# Side-chain replacements in an antibody Fv against a DUF397 domain-containing protein

The target is a DUF397 domain-containing protein from Actinomycetes.

Target sequence: MDQAPNGIPAGQLPSTVVWQKSRRSNPSGNCVEMAALPDGAIAVRNSRDPQGPALVYTMDEIIAFVEGARDGDFDNLIG

Starting Fv, numbered sequentially along each chain: VH: EVQLVESGGGLVQPGGSLRLSCAASGFELEHVWMNWVRQAPGKGLEWVGFIRSKVNGGTTEYSTSVKGRFTISRDNSKNTLYLQMNSLRAEDTAVYYCARFSFTPALSFWGQGTLVTVSS VL: DIQMTQSPSSLSASVGDRVTITCRASSSVNDLHWYQQKPGKAPKLLIYDASNLESGVPSRFSGSGSGTDYTLTISSLQPEDFATYYCQQYENNTITFGQGTKLEIK

All structures and binding effects described here are computed predictions, not laboratory measurements.

## The heavy-chain loops and the target's N-terminus

The first variant changes VH Phe103 to Tyr in CDR-H3, and predicted affinity is essentially unchanged. Both rings rest against target Gln3, Ala4 and Leu37, and the added hydroxyl finds no new partner. The starting design remains the reference.

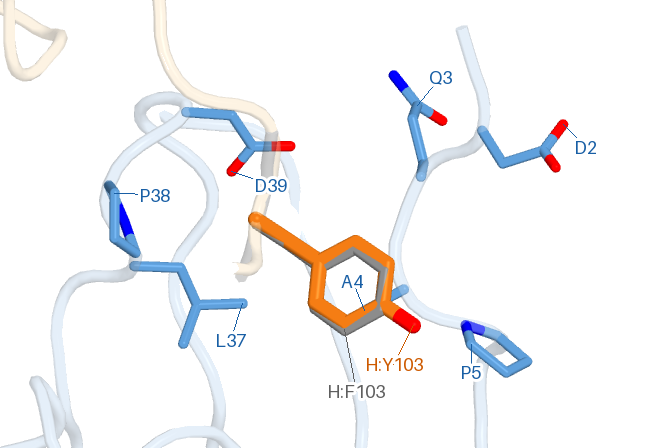
VH Phe103 to Tyr near target Gln3, Ala4 and Leu37, with the old side chain gray, the new one orange and target residues blue. Throughout, dashed lines are the polar contacts of just the one model drawn; the text follows the consensus of the predictions, so the two can differ.

Replacing VH Ser108 with Asp also leaves predicted affinity about level. Ser has no steady target contact, whereas Asp lies against target Met1 and hydrogen-bonds to its backbone. VH Phe103 and VL Tyr48 also reach Met1, but VH Ser102 loses its backbone hydrogen bond with target Asp39, which may offset these gains. The reference stands.

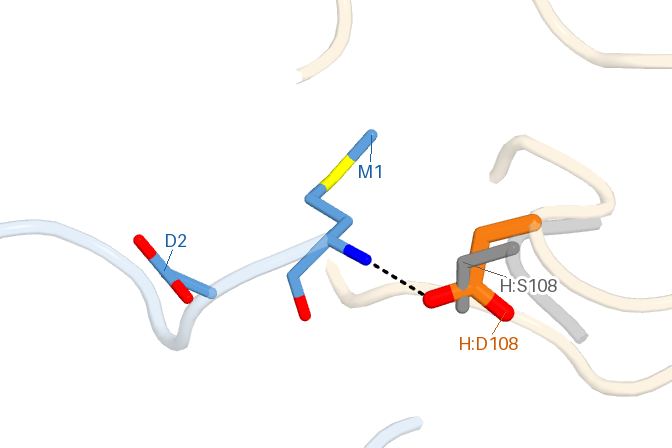
VH Ser108 to Asp, with target Met1 and Asp2.

VH Val32 to Ile, in CDR-H1, makes no appreciable difference to predicted affinity. Either branched side chain leans on target Asp39, and the extra carbon reaches nothing new. Val is retained.

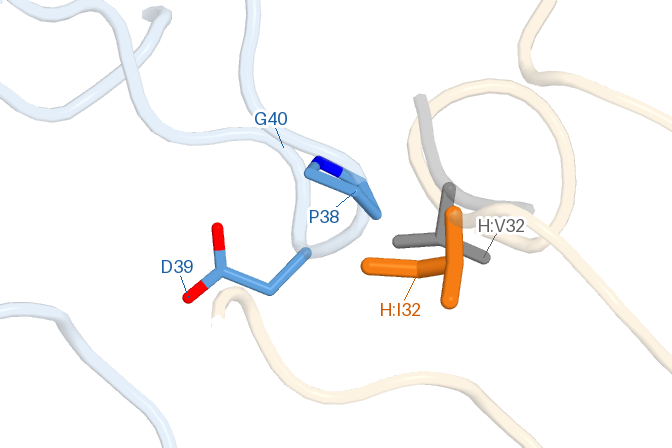
VH Val32 to Ile beside target Pro38, Asp39 and Gly40.

The next variant combines VH His31 to Asn, Phe103 to Trp and Pro105 to Ala with VL Tyr48 to Trp. Predicted affinity increases, and this becomes the reference. VH Trp103 keeps the contacts of Phe and extends to target Pro5, Ile8, Leu13, Pro14 and Asp39, a largely nonpolar surface suited to a broad indole ring. VH Asn31 preserves the backbone hydrogen bond to target Gly40, while VH Ala105 loosens the contact with Pro14. VL Trp48, a framework residue, meets target Met1, and VL Asp31 gains contact with Pro14 and hydrogen bonds to Ser15. The bond between VH Ser102 and target Asp39 is lost. This variant alone cannot apportion the credit.

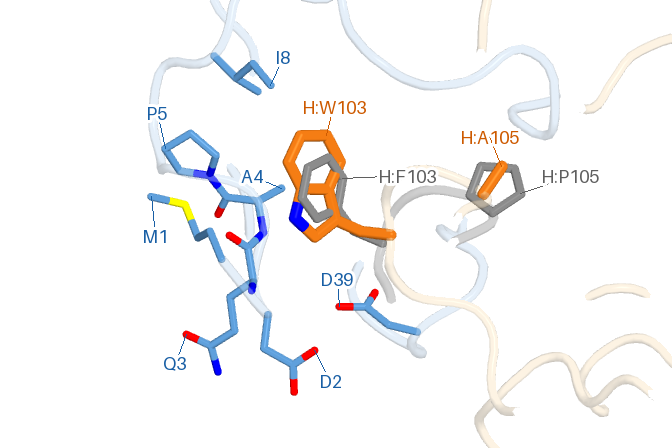
VH Phe103 to Trp and Pro105 to Ala, with target Met1 through Pro5, Ile8 and Asp39.

On this background, VH Ser108 to Asp increases predicted affinity and is carried forward. Asp again touches target Met1 and bonds to its backbone, although VL Asp31 loses its bonds to target Ser15. A carboxylate is a good partner for a free amino terminus. The benefit may appear now because the VH Ser102 bond, forfeited the first time, is already absent.

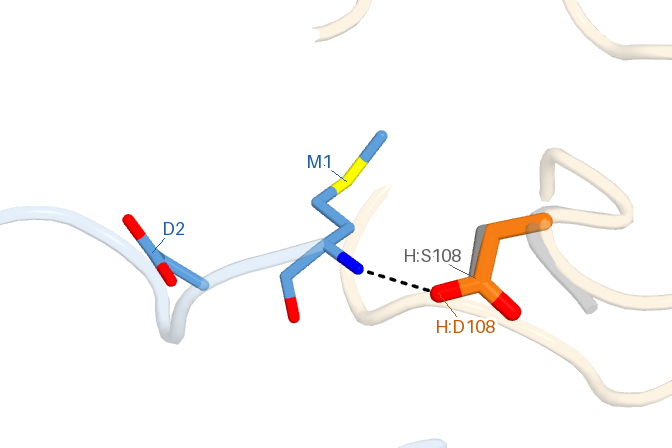
VH Ser108 to Asp in the updated reference, with target Met1 and Asp2.

## The rim and the surface around target Pro38

Predicted affinity decreases when VH Arg100 to Asn is paired with VL Glu91 to Lys, so neither is kept. Arg only grazes target Met1 and Asn has no steady contact, while VL position 91 stays marginal to target Ser15. These contacts do not explain the decrease, though altered charge could disturb the loops themselves.

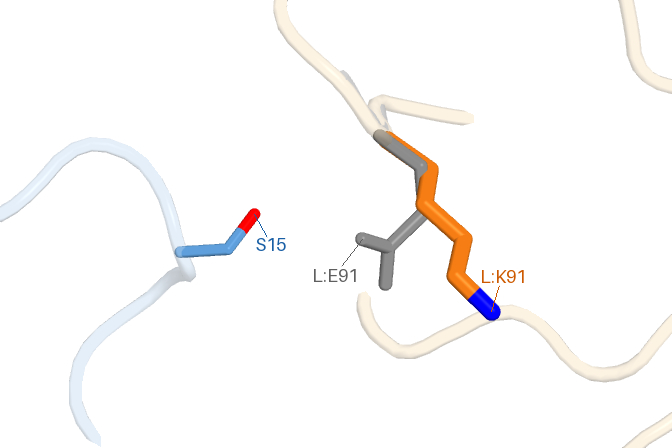
VL Glu91 to Lys near target Ser15.

With VH Trp33 to Leu and Asn56 to Ile, predicted affinity decreases sharply, and the pair is dropped. Leu33 retains the contact and backbone hydrogen bond with target Pro38 but no longer reaches Thr16, and VH Trp103 loses target Pro14. Position 56 only brushes the target either way. The lost ring is a plausible cause, but it is not tested alone.

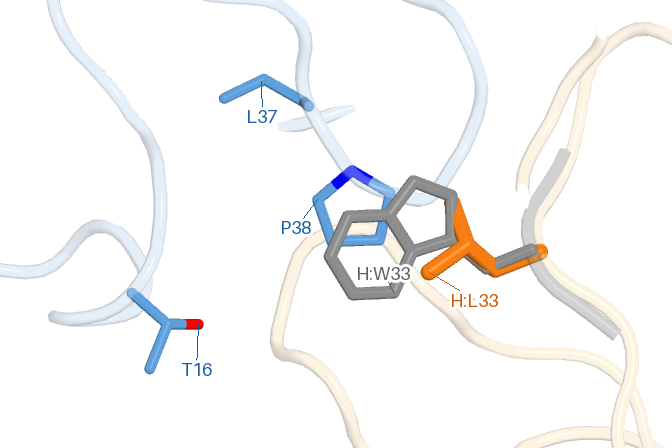
VH Trp33 to Leu, with target Thr16, Leu37 and Pro38.

Returning VL Trp48 to Tyr has little effect on predicted affinity. Both rings contact target Met1, suggesting that the larger one is not needed here. The reference keeps Trp.

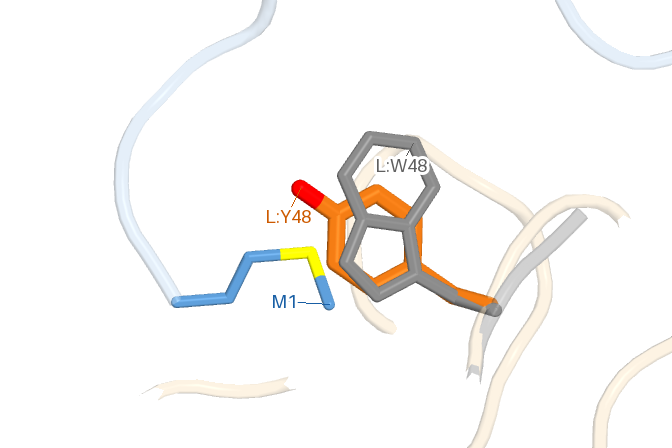
VL Trp48 to Tyr beside target Met1.

VH Leu29 to Phe together with VH Val55 to Ala increases predicted affinity, giving a new reference. Position 29 has no steady target contact before or after. In CDR-H2, Val55 sits against target Met59, whereas Ala only skims Met59 and Ala36, and VH Asn31 now contacts Met59. The smaller side chain may let CDR-H1 settle closer, or Phe may support that loop from within; the two effects are not separated.

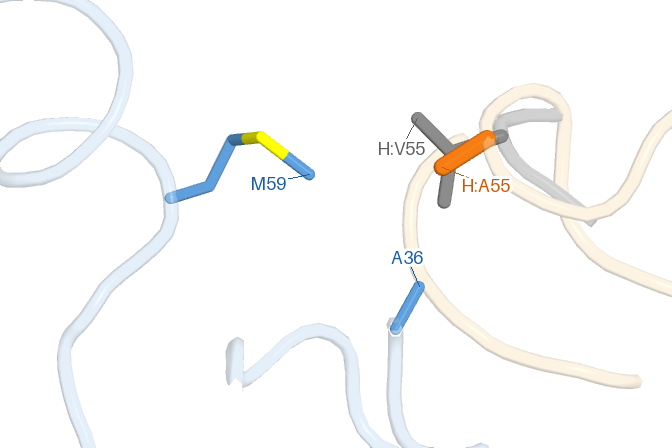
VH Val55 to Ala, with target Ala36 and Met59.

## CDR-H3 and the neighboring side chains

Changing only VH Trp103 to Tyr decreases predicted affinity, so Trp stays. Tyr still touches target Met1, Gln3, Ala4, Leu37 and Asp39, but gives up Pro5, Ile8, Leu13, Pro14 and a hydrogen bond to the Asp2 backbone. New contacts between VL Glu54 and target Met1 do not make up the difference. The reach of the fused ring therefore appears to matter, beyond aromatic character alone.

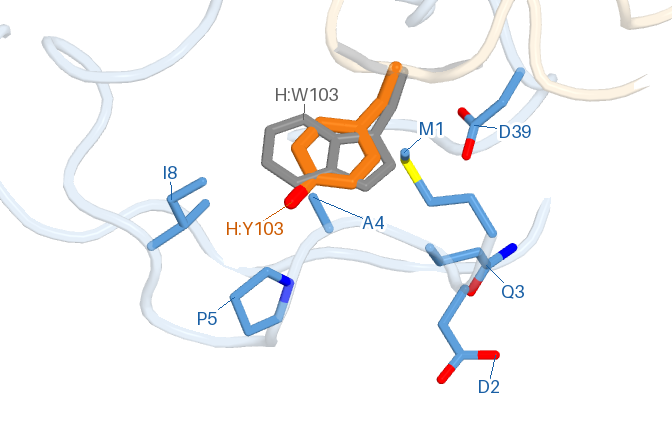
VH Trp103 to Tyr, with target Met1 through Pro5, Ile8 and Asp39.

A variant carrying VH Arg100 to His and Phe101 to Tyr, plus VL Trp48 to Ile and Tyr90 to His, shows a large decrease in predicted affinity and is set aside. VH Tyr101 and VL His90 preserve contact with target Pro38 and Thr16, respectively. Target Met1 loses VL position 48 and VH Ser102 but gains VH His100, Val2 and Phe109. VH Trp103 loses target Leu37 and its bond to Asp2. The N-terminus seems to be seated less favorably, though no single replacement can be blamed.

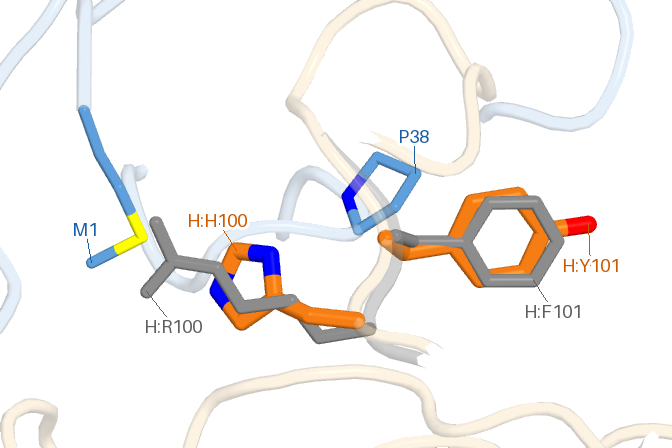
VH Phe101 to Tyr and Arg100 to His, with target Met1 and Pro38.

VH Trp33 to Leu with VH Phe101 to Leu decreases predicted affinity steeply, and the reference is unchanged. Both original rings lie against target Pro38. Leu101 scarcely reaches it, while Leu33 shifts to target Asp39, losing Thr16, Pro38 and the backbone hydrogen bond. Proline stacks well on aromatic faces, so removing both rings probably undermines this anchor.

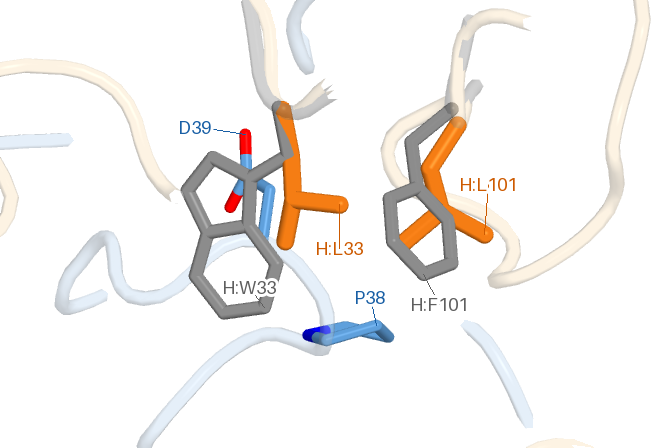
VH Trp33 to Leu and Phe101 to Leu near target Pro38 and Asp39, with the old binder superimposed on the new pose.

Combining VH Val32 to Ile and Trp103 to Tyr with VL Asp31 to Ser and Tyr90 to Thr decreases predicted affinity; none is adopted. VH Ile32 stays on target Asp39, but VH Tyr103 again misses the nonpolar patch around Ile8. The smaller VL residues release target Pro14 and weaken contact with Thr16, although VH Ala105 and Phe50 pick these up. VH Asp108 also loses its bond to target Met1. Since Tyr103 alone is unfavorable, the VL replacements are hard to judge.

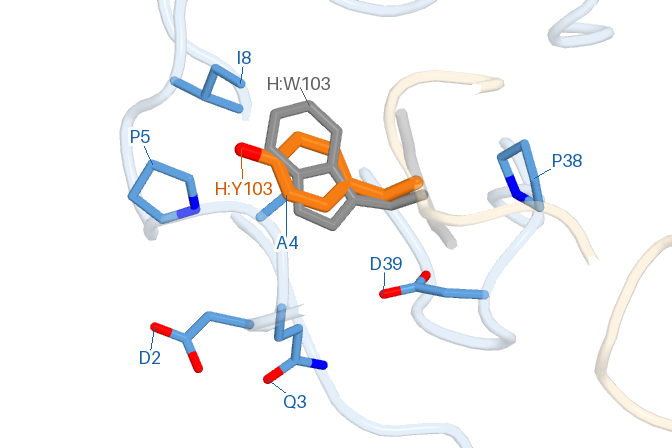
VH Trp103 to Tyr, with target Asp2 through Pro5, Ile8, Pro38 and Asp39.

Predicted affinity holds steady with VH Phe101 to Trp. The larger ring keeps target Pro38 and adds Thr16, which VH Trp33 and VL Tyr90 already cover, perhaps explaining the lack of gain. Phe remains in the reference.

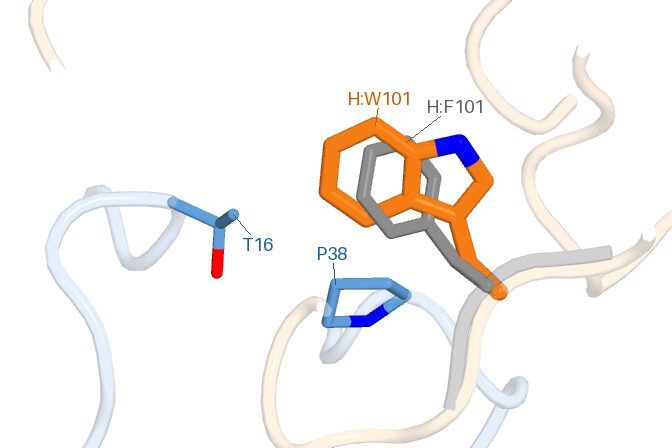
VH Phe101 to Trp, with target Thr16 and Pro38.

Four VH replacements, Asn31 to Asp, Ser102 to Thr, Thr104 to Val and Asp108 to Pro, together produce a large decrease in predicted affinity and are discarded. Position 31 keeps target Gly40 and Met59, and Thr102 and Val104 both contact target Met1. Pro108, however, loses the hydrogen bond to Met1 and may distort the base of CDR-H3. VL Asp31 also lets go of target Pro14. A new negative charge at VH position 31, close to target Asp39, could contribute as well.

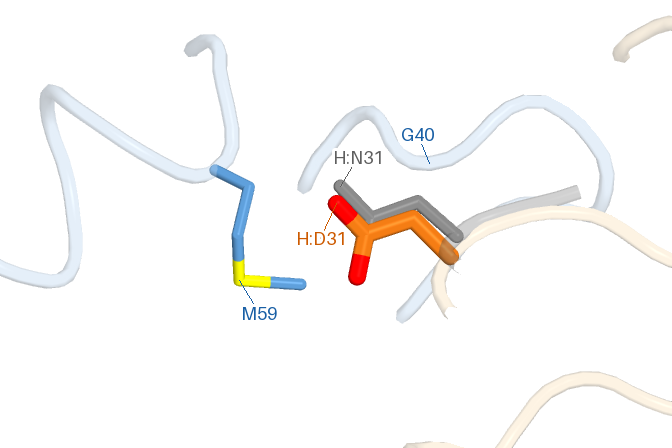
VH Asn31 to Asp, with target Gly40 and Met59.

When VH Asn31 to His, Trp103 to Tyr, Ala105 to Pro and Asp108 to Ser are made together, predicted affinity decreases, and the reference is retained. His31 keeps the contacts of Asn, and Pro105 sits more closely on target Pro14 and Thr16. Tyr103 covers less of the target, however, and Ser108 loses the bond to target Met1, which VL Glu54 takes up. The result agrees with the single replacements that favor Trp103 and Asp108.

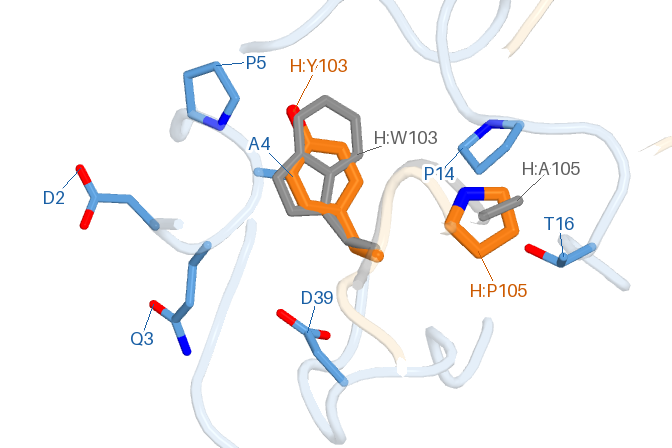
VH Trp103 to Tyr and Ala105 to Pro, with target Asp2 through Pro5, Pro14, Thr16 and Asp39.

VH Val32 to Ile, Phe101 to Ala and Trp103 to Tyr, joined by VL Tyr90 to Thr, also decrease predicted affinity and are not kept. Ile32 still meets target Asp39, but Ala101 hardly reaches Pro38, and Tyr103 loses Ile8, Leu13 and Pro14, among others. VL Thr90 trades contact with target Thr16 for a backbone hydrogen bond to Ser15. VH Trp33 spreads onto target Val17 and Leu37, which may cushion the loss of the neighboring ring.

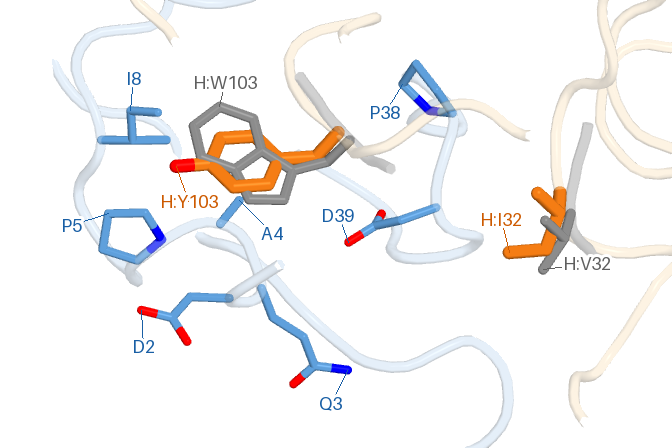
VH Trp103 to Tyr and Val32 to Ile, with target Asp2 through Pro5, Ile8, Pro38 and Asp39.

For VH Phe101 to Val and Trp103 to Leu with VL Asp31 to Ile and Trp48 to Ile, predicted affinity decreases greatly, and the variant is not adopted. Its position on the target is too uncertain to assign contacts. The replaced residues cover target Pro38, the patch around Ile8, Pro14 and Met1 in the reference, so several supports are probably removed at once.

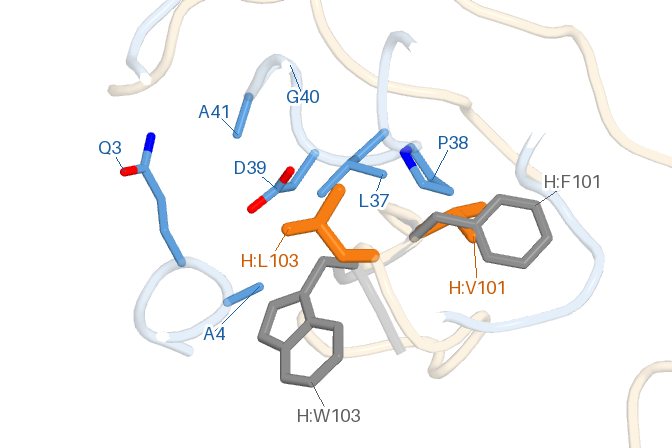
VH Trp103 to Leu and Phe101 to Val superimposed on the reference pose, with target Gln3, Ala4 and Leu37 through Ala41.

## The resulting interface

The best design is the reference that acquired VH Phe29 and Ala55. It also carries VH Asn31, Trp103, Ala105 and Asp108 and VL Trp48. Its predicted affinity is far higher than that of the start, and its interface is modeled with confidence.

Final Fv: VH: EVQLVESGGGLVQPGGSLRLSCAASGFEFENVWMNWVRQAPGKGLEWVGFIRSKANGGTTEYSTSVKGRFTISRDNSKNTLYLQMNSLRAEDTAVYYCARFSWTAALDFWGQGTLVTVSS VL: DIQMTQSPSSLSASVGDRVTITCRASSSVNDLHWYQQKPGKAPKLLIWDASNLESGVPSRFSGSGSGTDYTLTISSLQPEDFATYYCQQYENNTITFGQGTKLEIK

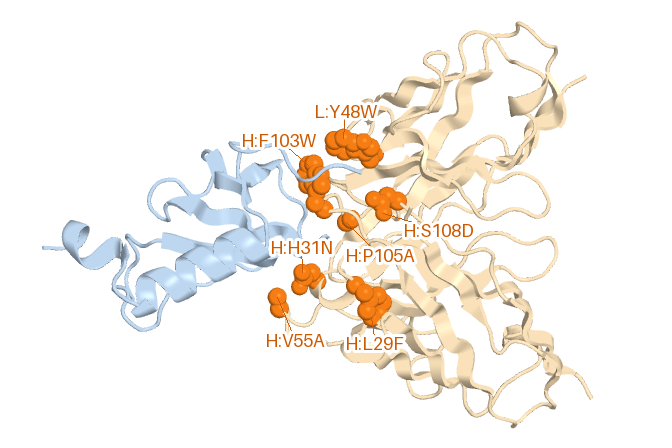
The final complex, with the target pale blue, the binder pale orange and side chains that differ from the start as orange spheres.

The predictions favor broad aromatic coverage of the target's loops, supported by hydrogen bonds to its backbone. The clearest preferences are Trp at VH 103, spanning the N-terminal segment, Leu13, Pro14, Leu37 and Asp39, and, alongside it, Asp at VH 108 to engage Met1. Target Pro38 is best served by Trp at VH 33 and Phe or Trp at VH 101. Trp or Tyr suits VL 48 against Met1, and Val or Ile suits VH 32 against Asp39.

VH 31 bonds to target Gly40 through its backbone with every side chain tried. Phe at VH 29 and Ala at VH 55 are supported only as a pair. VL Asp31 and Tyr90 cover target Pro14 and Thr16, but are never tested alone.

The predictions argue against shrinking VH Trp103 and, on evidence from combined replacements only, against exchanging the interface rings for aliphatic side chains, replacing VH Arg100 or placing Pro at VH 108.